User: How does this minibinder sit on its target, an HNH endonuclease domain-containing protein from Coprobacillaceae?

Target: MQEGKIIDFYTGDILEQNDISLDHVIPWSFMYSDDIWNLVITSKSVNSKKSNSIPSEETIKKLEIRNKELLDILKEGNKYYQELKLAIKNDYVQKFYISYKL

Starting binder: MKKIKLTEKQLDNNANQGKQIVKQLIEMIKEDGYEPTEEDYDDAAYAAALLIILNSGYDEELIKRLLKKVR

Folding the sequences together gives this model.
């Protein structure tokens, strides 16, 4: 049904042309970094409404699953592969999420 | 494994969105103070292609077709 469609990470909705953006799941205002393990595809409107809110546990689990799937397809020589591999090995999603909630 | 059939219009749309994601990834490199290399653009194109199709179904051929249009 959704073959070839661009899917919003948070809502599962099909994204239209000219409405996509990269978003930090754990807000940039906390992370001060742009590493791919924390970046997802969403709409500009969802991105704006999310702002600096605390991600749900479900969202974090979804991100962990996304990161493992992405690593499985990326090539070892790609710089984003190396970033993602390190983040998964060291459990950065959970570590920074716990820190952010405090 | 699974064959994905896209119209050329659908593929072009995904490629255009992939180019926007590449621009954002490259801007992040520039914001870190580095001058992007050709390898940085190649890496970003592959990552962008995957980011936009990861949840929608893909195969190796689709990835190759999309990458050629994004880069």
């Amino acid at each position: 049904m959704q073959e070839g469609k661009i899917i919003d990470f948070y809502t599962g909705d099909i994204l239209e042309q000219n409405d996509i953006s990269l978003d930090h799941v754990i807000p940039w205002s906390f992370m001060y970094s742009d590493d791919i393990w924390n970046l997802v595809i969403t709409s500009k409107s969802v991105n704006s409404k999310k702002s600096n809110s605390i991600p749900s546990e479900e969202t974090i689990k979804k991100l962990e699953i996304r990161n493992k799937e992405l690593l499985d397809i990326l090539k070892e020589g790609n710089k984003y592969y190396q970033e993602l591999k390190l983040a998964i090995k060291n459990d950065y999603v959970q570590k920074f999420y716990i820190s952010y909630k405090l | 494994m699974k064959k994905i059939k896209l119209t050329e219009k659908q593929l072009d749309n995904n490629a255009n969105q992939g180019k926007q994601i590449v621009k954002q990834l490259i801007e992040m490199i520039k914001e870190d103070g580095y001058e992007p290399t050709e390898e940085d653009y190649d890496d970003a194109a592959y990552a962008a292609a995957l980011l936009i199709i990861l949840n929608s179904g893909y195969d190796e051929e689709l990835i190759k077709r999309l990458l050629k249009k994004v880069r």

Model: Its first helix lays I21, L25 and M28 across target I20, L22, L39 and I41. The second meets target L70, I73, L74 and Y80, ending near the target's N-terminal loop. All structures and outcomes here are computed, not measured. Each mutant is compared with the baseline, the best design so far.

User: What do N16Q and I21F do?

Model: The ranking is essentially unchanged, so the baseline stays. F21 keeps isoleucine's partners and adds target S21, suggesting room for a ring. Q16 loses a marginal contact with target Q17.

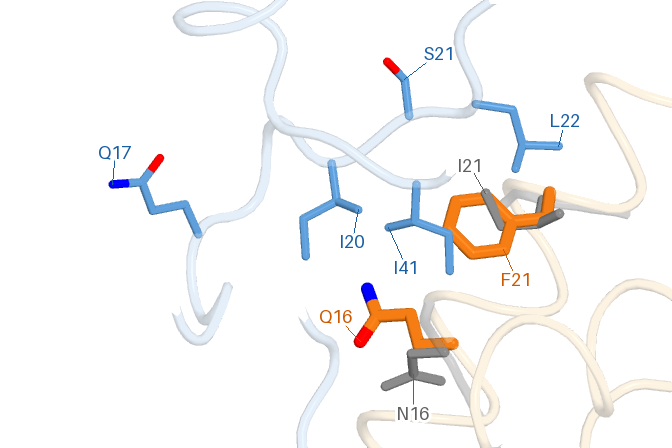
I21F and N16Q near target Q17, I20 and L22, with old side chains gray, new ones orange and target residues blue. In every panel, a dashed line is a polar contact in that particular model; the discussion ignores those that don't recur across predictions.

User: And N13H, Q24F and S56Q?

Model: This mutant ranks lower. H13 and Q56 add contact, but F24 cannot hydrogen-bond to the backbone of target L22, and binder I21 leaves target I20 and L22. Those losses may outweigh the gains.

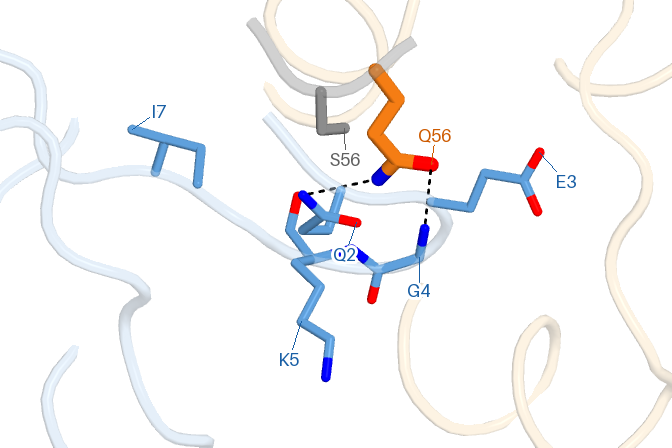
S56Q beside target E3, G4 and K5.

User: What about Q24L with Y46Q?

Model: Predicted binding holds level. L24 still touches target L22, without the hydrogen bond. Q46 trades tyrosine's bond to the target I73 backbone for bonds to target K75 and N78, possibly compensating.

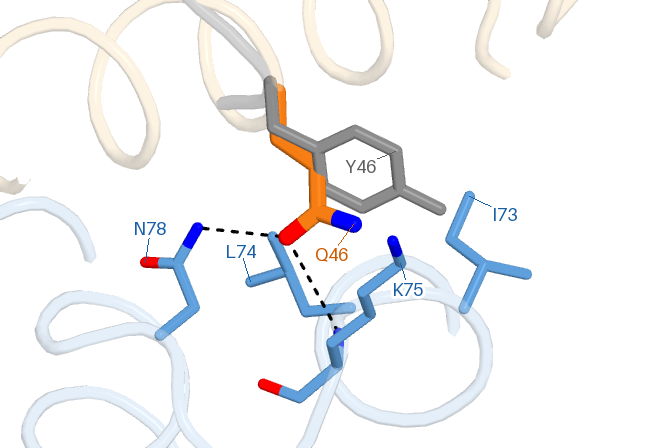
Y46Q with target I73, L74, K75 and N78.

User: How do L50A and L51M fare?

Model: The modelled interface improves, making this the baseline. On the second helix, A50 keeps only target I73, while M51 reaches beyond target I41 to L22 and L70. Flexible methionine may suit this hydrophobic patch, though neither substitution is tested alone.

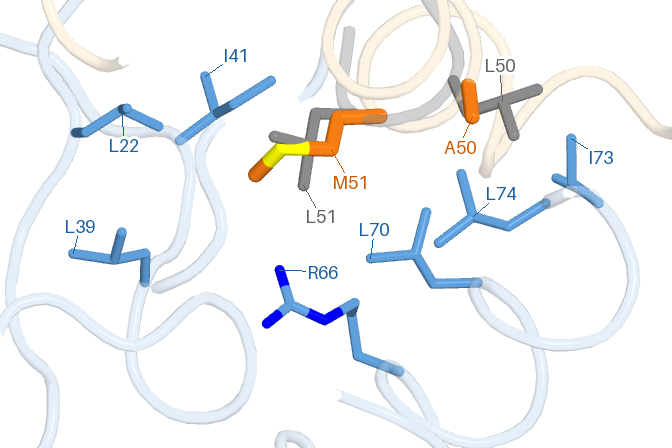
L50A and L51M among target L22, I41, L70 and I73.

User: What happens with Q17M, I21L and Y46V?

Model: The rank hardly moves. M17 spreads onto target L15, E16 and Q17, and L21 keeps the same partners. V46 largely withdraws from target I73 through K75, so gains and losses may cancel.

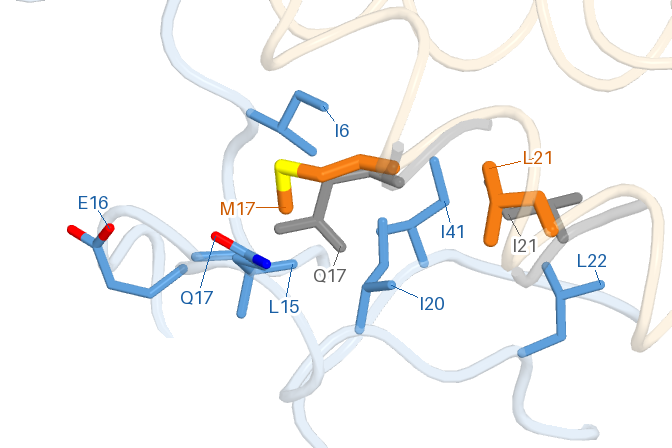
Q17M and I21L near target I6, I20, L22 and I41.

User: And D32K, S56L and I63F?

Model: Together they are predicted to boost binding, and all join the baseline. K32 removes a negative charge beside target D34. Where serine only grazed the N-terminal loop, L56 rests against target G4 and I6, its backbone bonding to target Q2. From the third helix, F63 reaches target I73. Any of these could contribute.

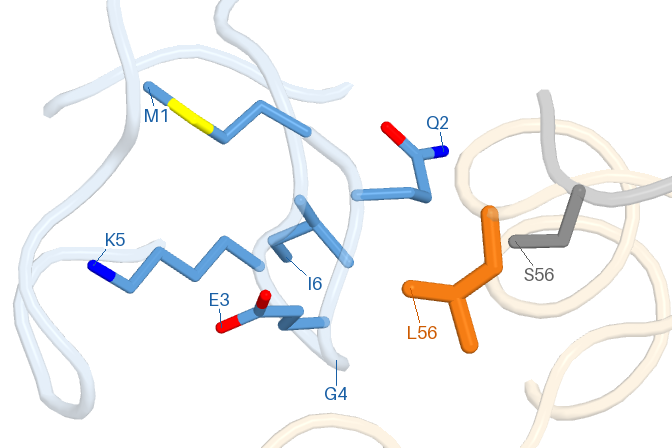
S56L alongside target Q2, G4 and I6.

User: What do Q20L, Q24H and G57H give?

Model: The modelled interface deteriorates sharply. L20 loses the hydrogen bond to target N18, H24 loses those to the target I20 and L22 backbone, and H57 finds no stable partner. Shedding several bonds together may loosen the first helix.

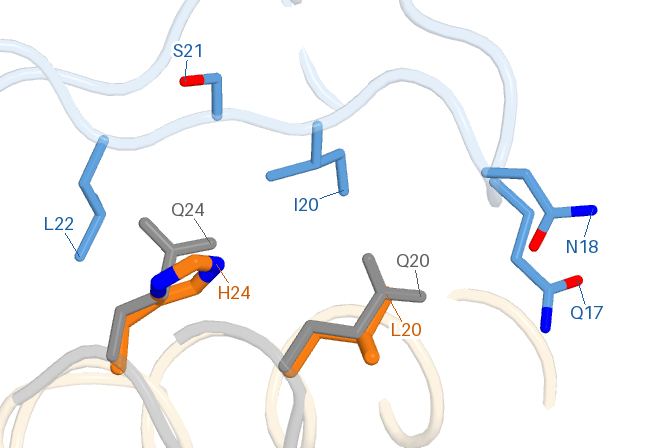
Q20L and Q24H near target N18, I20 and L22.

User: How about L25T, M28H and K32S?

Model: This mutant is predicted to bind more weakly. T25 lets go of target L22, and H28 gives up methionine's contacts with target L22, D34 and L39. A bond from S32 to the target Y32 backbone apparently cannot replace that hydrophobic cover.

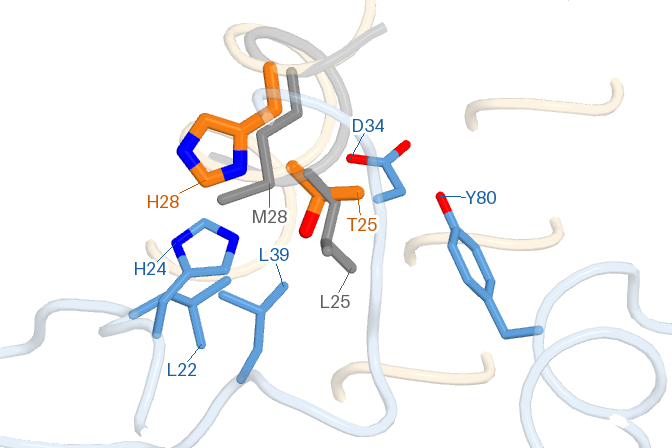
L25T and M28H with target L22, D34, L39 and Y80.

User: And Y46M with A50Y?

Model: It ranks far lower. M46 abandons target L74 and K75. Y50 gains target L74 and a bond to the target I73 backbone, but several first-helix contacts vanish, perhaps because its bulk shifts the binder.

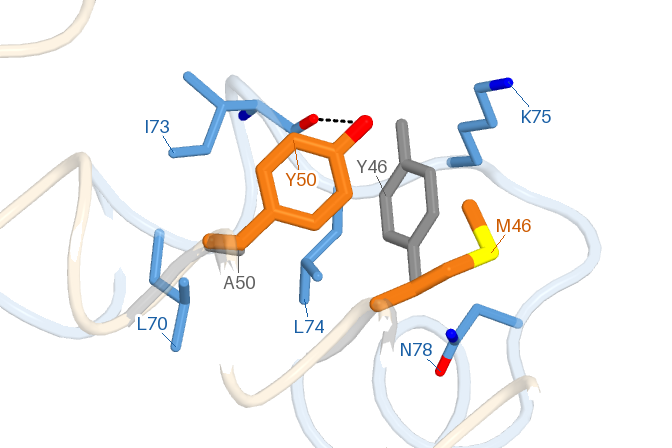
Y46M and A50Y beside target I73, L74 and K75.

User: What of I29V, A50E and F63L?

Model: Predicted binding is much worse. V29 remains peripheral, while L63 loses target I73. E50 puts a carboxylate against hydrophobic target I73 and L74, probably a costly place for a charge.

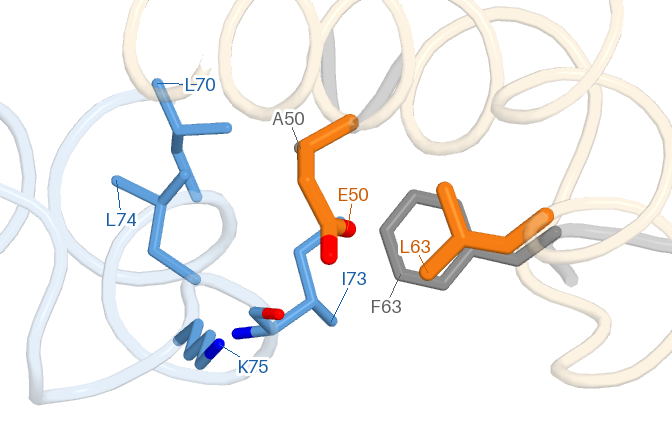
A50E and F63L near target L70, I73 and L74.

User: How do Q10R, Q24L and I52Y compare?

Model: They are predicted to diminish binding. R10 retains the bond to target E3 and Y52 leans on target I6, which binder Q17 releases. L24 forfeits glutamine's hydrogen bonds, but an earlier mutant tolerates Q24L, so the cause is uncertain.

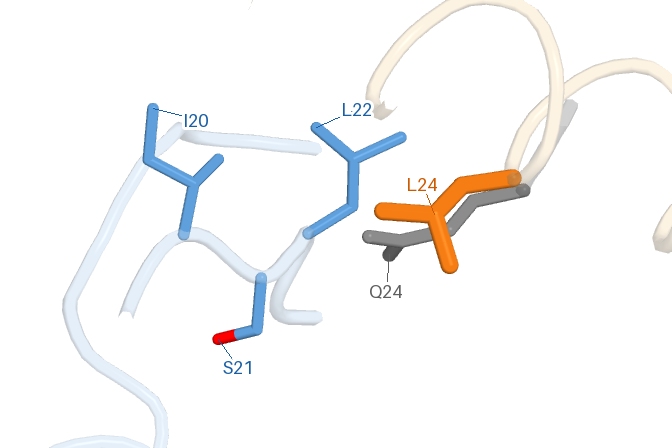
Q24L against target I20, S21 and L22.

User: What about N55M and L56G?

Model: The pair ranks much lower. M55 stays with target I7 but leaves I6. G56 bonds to target G4 through its backbone, yet has no side chain to cover target I6. Glycine may also fray the helix end.

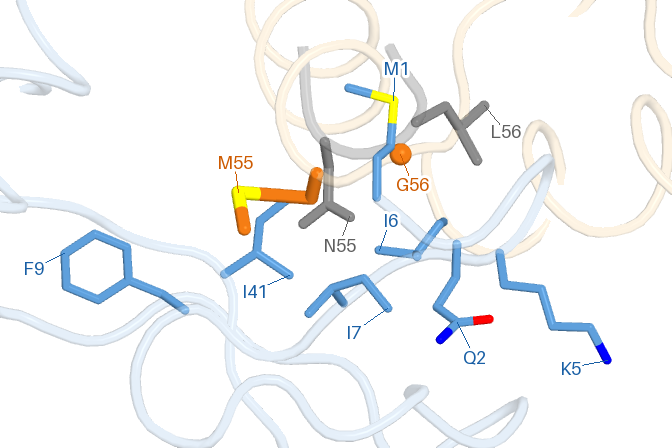
N55M and L56G near target Q2, I6 and I7.

User: And N14L with N55I?

Model: Predicted binding is about the same. L14 still touches target G4, and I55 target I6. The asparagines' bonds to the target G4 and I7 backbone disappear, suggesting they are dispensable here.

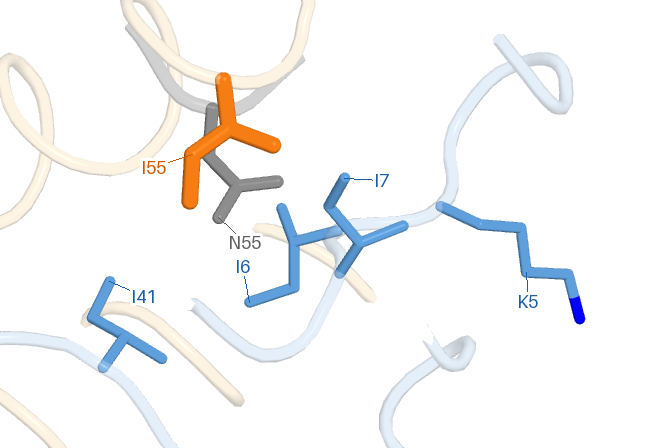
N55I beside target K5, I6, I7 and I41.

User: What do D43A, L54A and F63N do?

Model: The modelled interface deteriorates. A43 loses the bond to the target K79 backbone, A54 drops target R66, E69 and L70, and N63 only skims target I73. Thinner coverage of that target helix is a plausible cause.

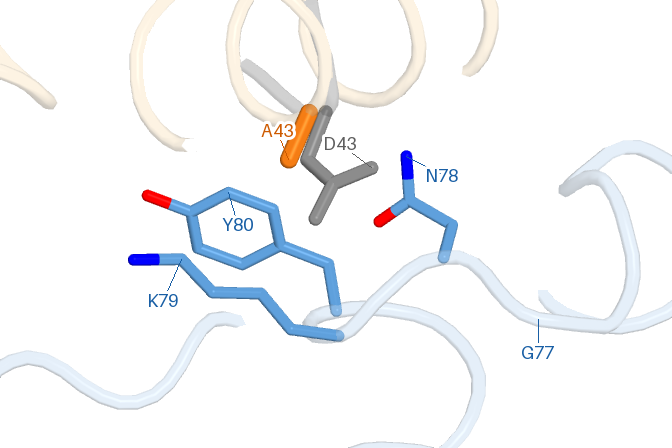
D43A with target N78, K79 and Y80.

User: How about N14L, D43Y and L56Y?

Model: Weaker binding is predicted. L14 again loses its hydrogen bond, and Y43 bonds to the backbone of target G77 instead of K79. Y56 bonds to target G4 and K5 but gives up leucine's packing against target I6, which may matter more.

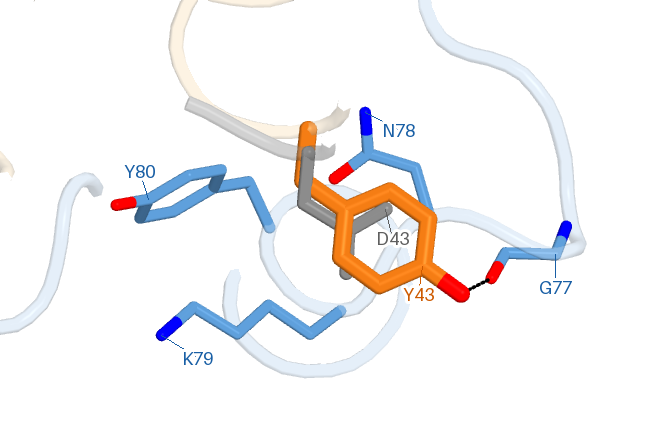
D43Y near target G77, N78, K79 and Y80.

User: And K32H, A44N and L56T?

Model: This mutant is predicted to bind far worse. H32 and N44 gain hydrogen bonds to target D34 and Y80 respectively, while binder L25 loses target Y80. T56 keeps target G4 and I6 but drops the bond to Q2. These contacts do not readily explain so large a fall.

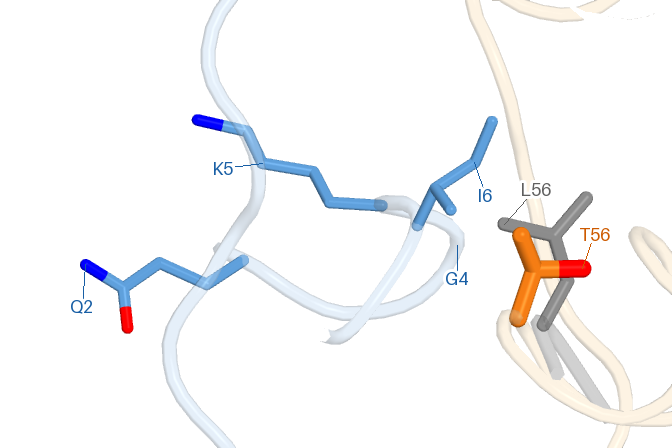
L56T beside target Q2, G4, K5 and I6.

User: What happens with N55M, G57H and F63I?

Model: It ranks lower. M55 exchanges target I6 for F9 and I41, and H57 reaches target I7 and I14. However, binder I63 and I53 both lose target I73, which may outweigh those additions.

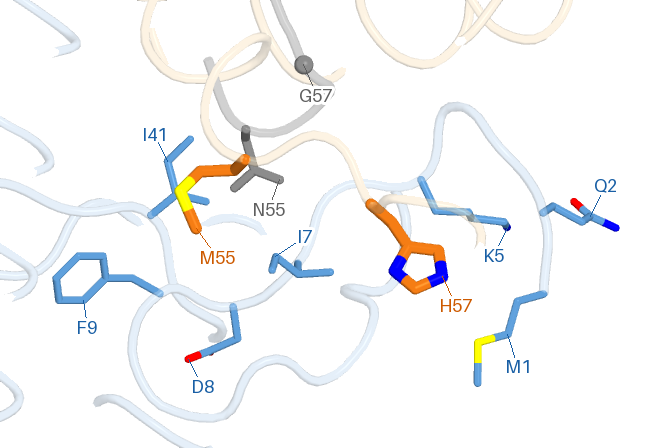
N55M and G57H near target K5, I7, F9 and I41.

User: Which design ranks highest overall?

Model: The baseline carrying D32K, L50A, L51M, S56L and I63F. It ranks far higher than the start, with a confidently predicted interface.

Its sequence: MKKIKLTEKQLDNNANQGKQIVKQLIEMIKEKGYEPTEEDYDDAAYAAAAMIILNLGYDEELFKRLLKKVR

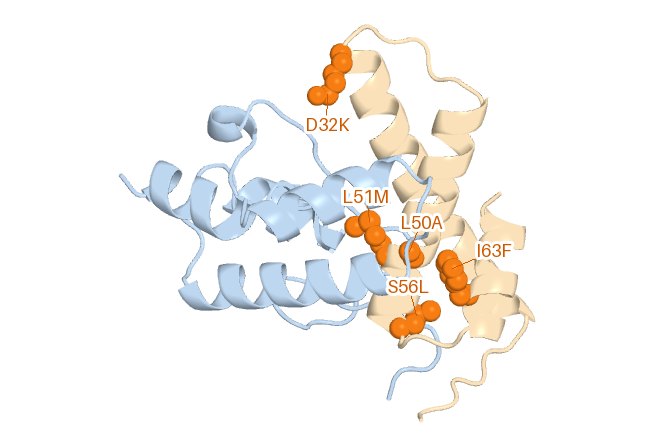
The whole final complex, with the target pale blue, the binder pale orange and side chains differing from the start as orange spheres.

User: What does this target want from a binder?

Model: Substitutions come in groups, so individual preferences are inferences. The predictions favor broad hydrophobic cover: I21, L25 and M28 around target L22, M51 between target I41 and L70, and L56 against target G4 and I6. Around target I73, they favor a small A50, an aliphatic L54 and an aromatic F63.

The favored polar contacts are Q20 with target N18, Q24 with the target I20 and L22 backbone, and D40 and D43 with target K79. Binder position 32 may do better without a negative charge near target D34, while positions 14, 21 and 46 tolerate some variety.

The predictions disfavor mutants that put bulk or charge at binder position 50, make 25 and 28 polar, or replace L56 or F63. Extra hydrogen bonds do not reliably make up for lost hydrophobic packing.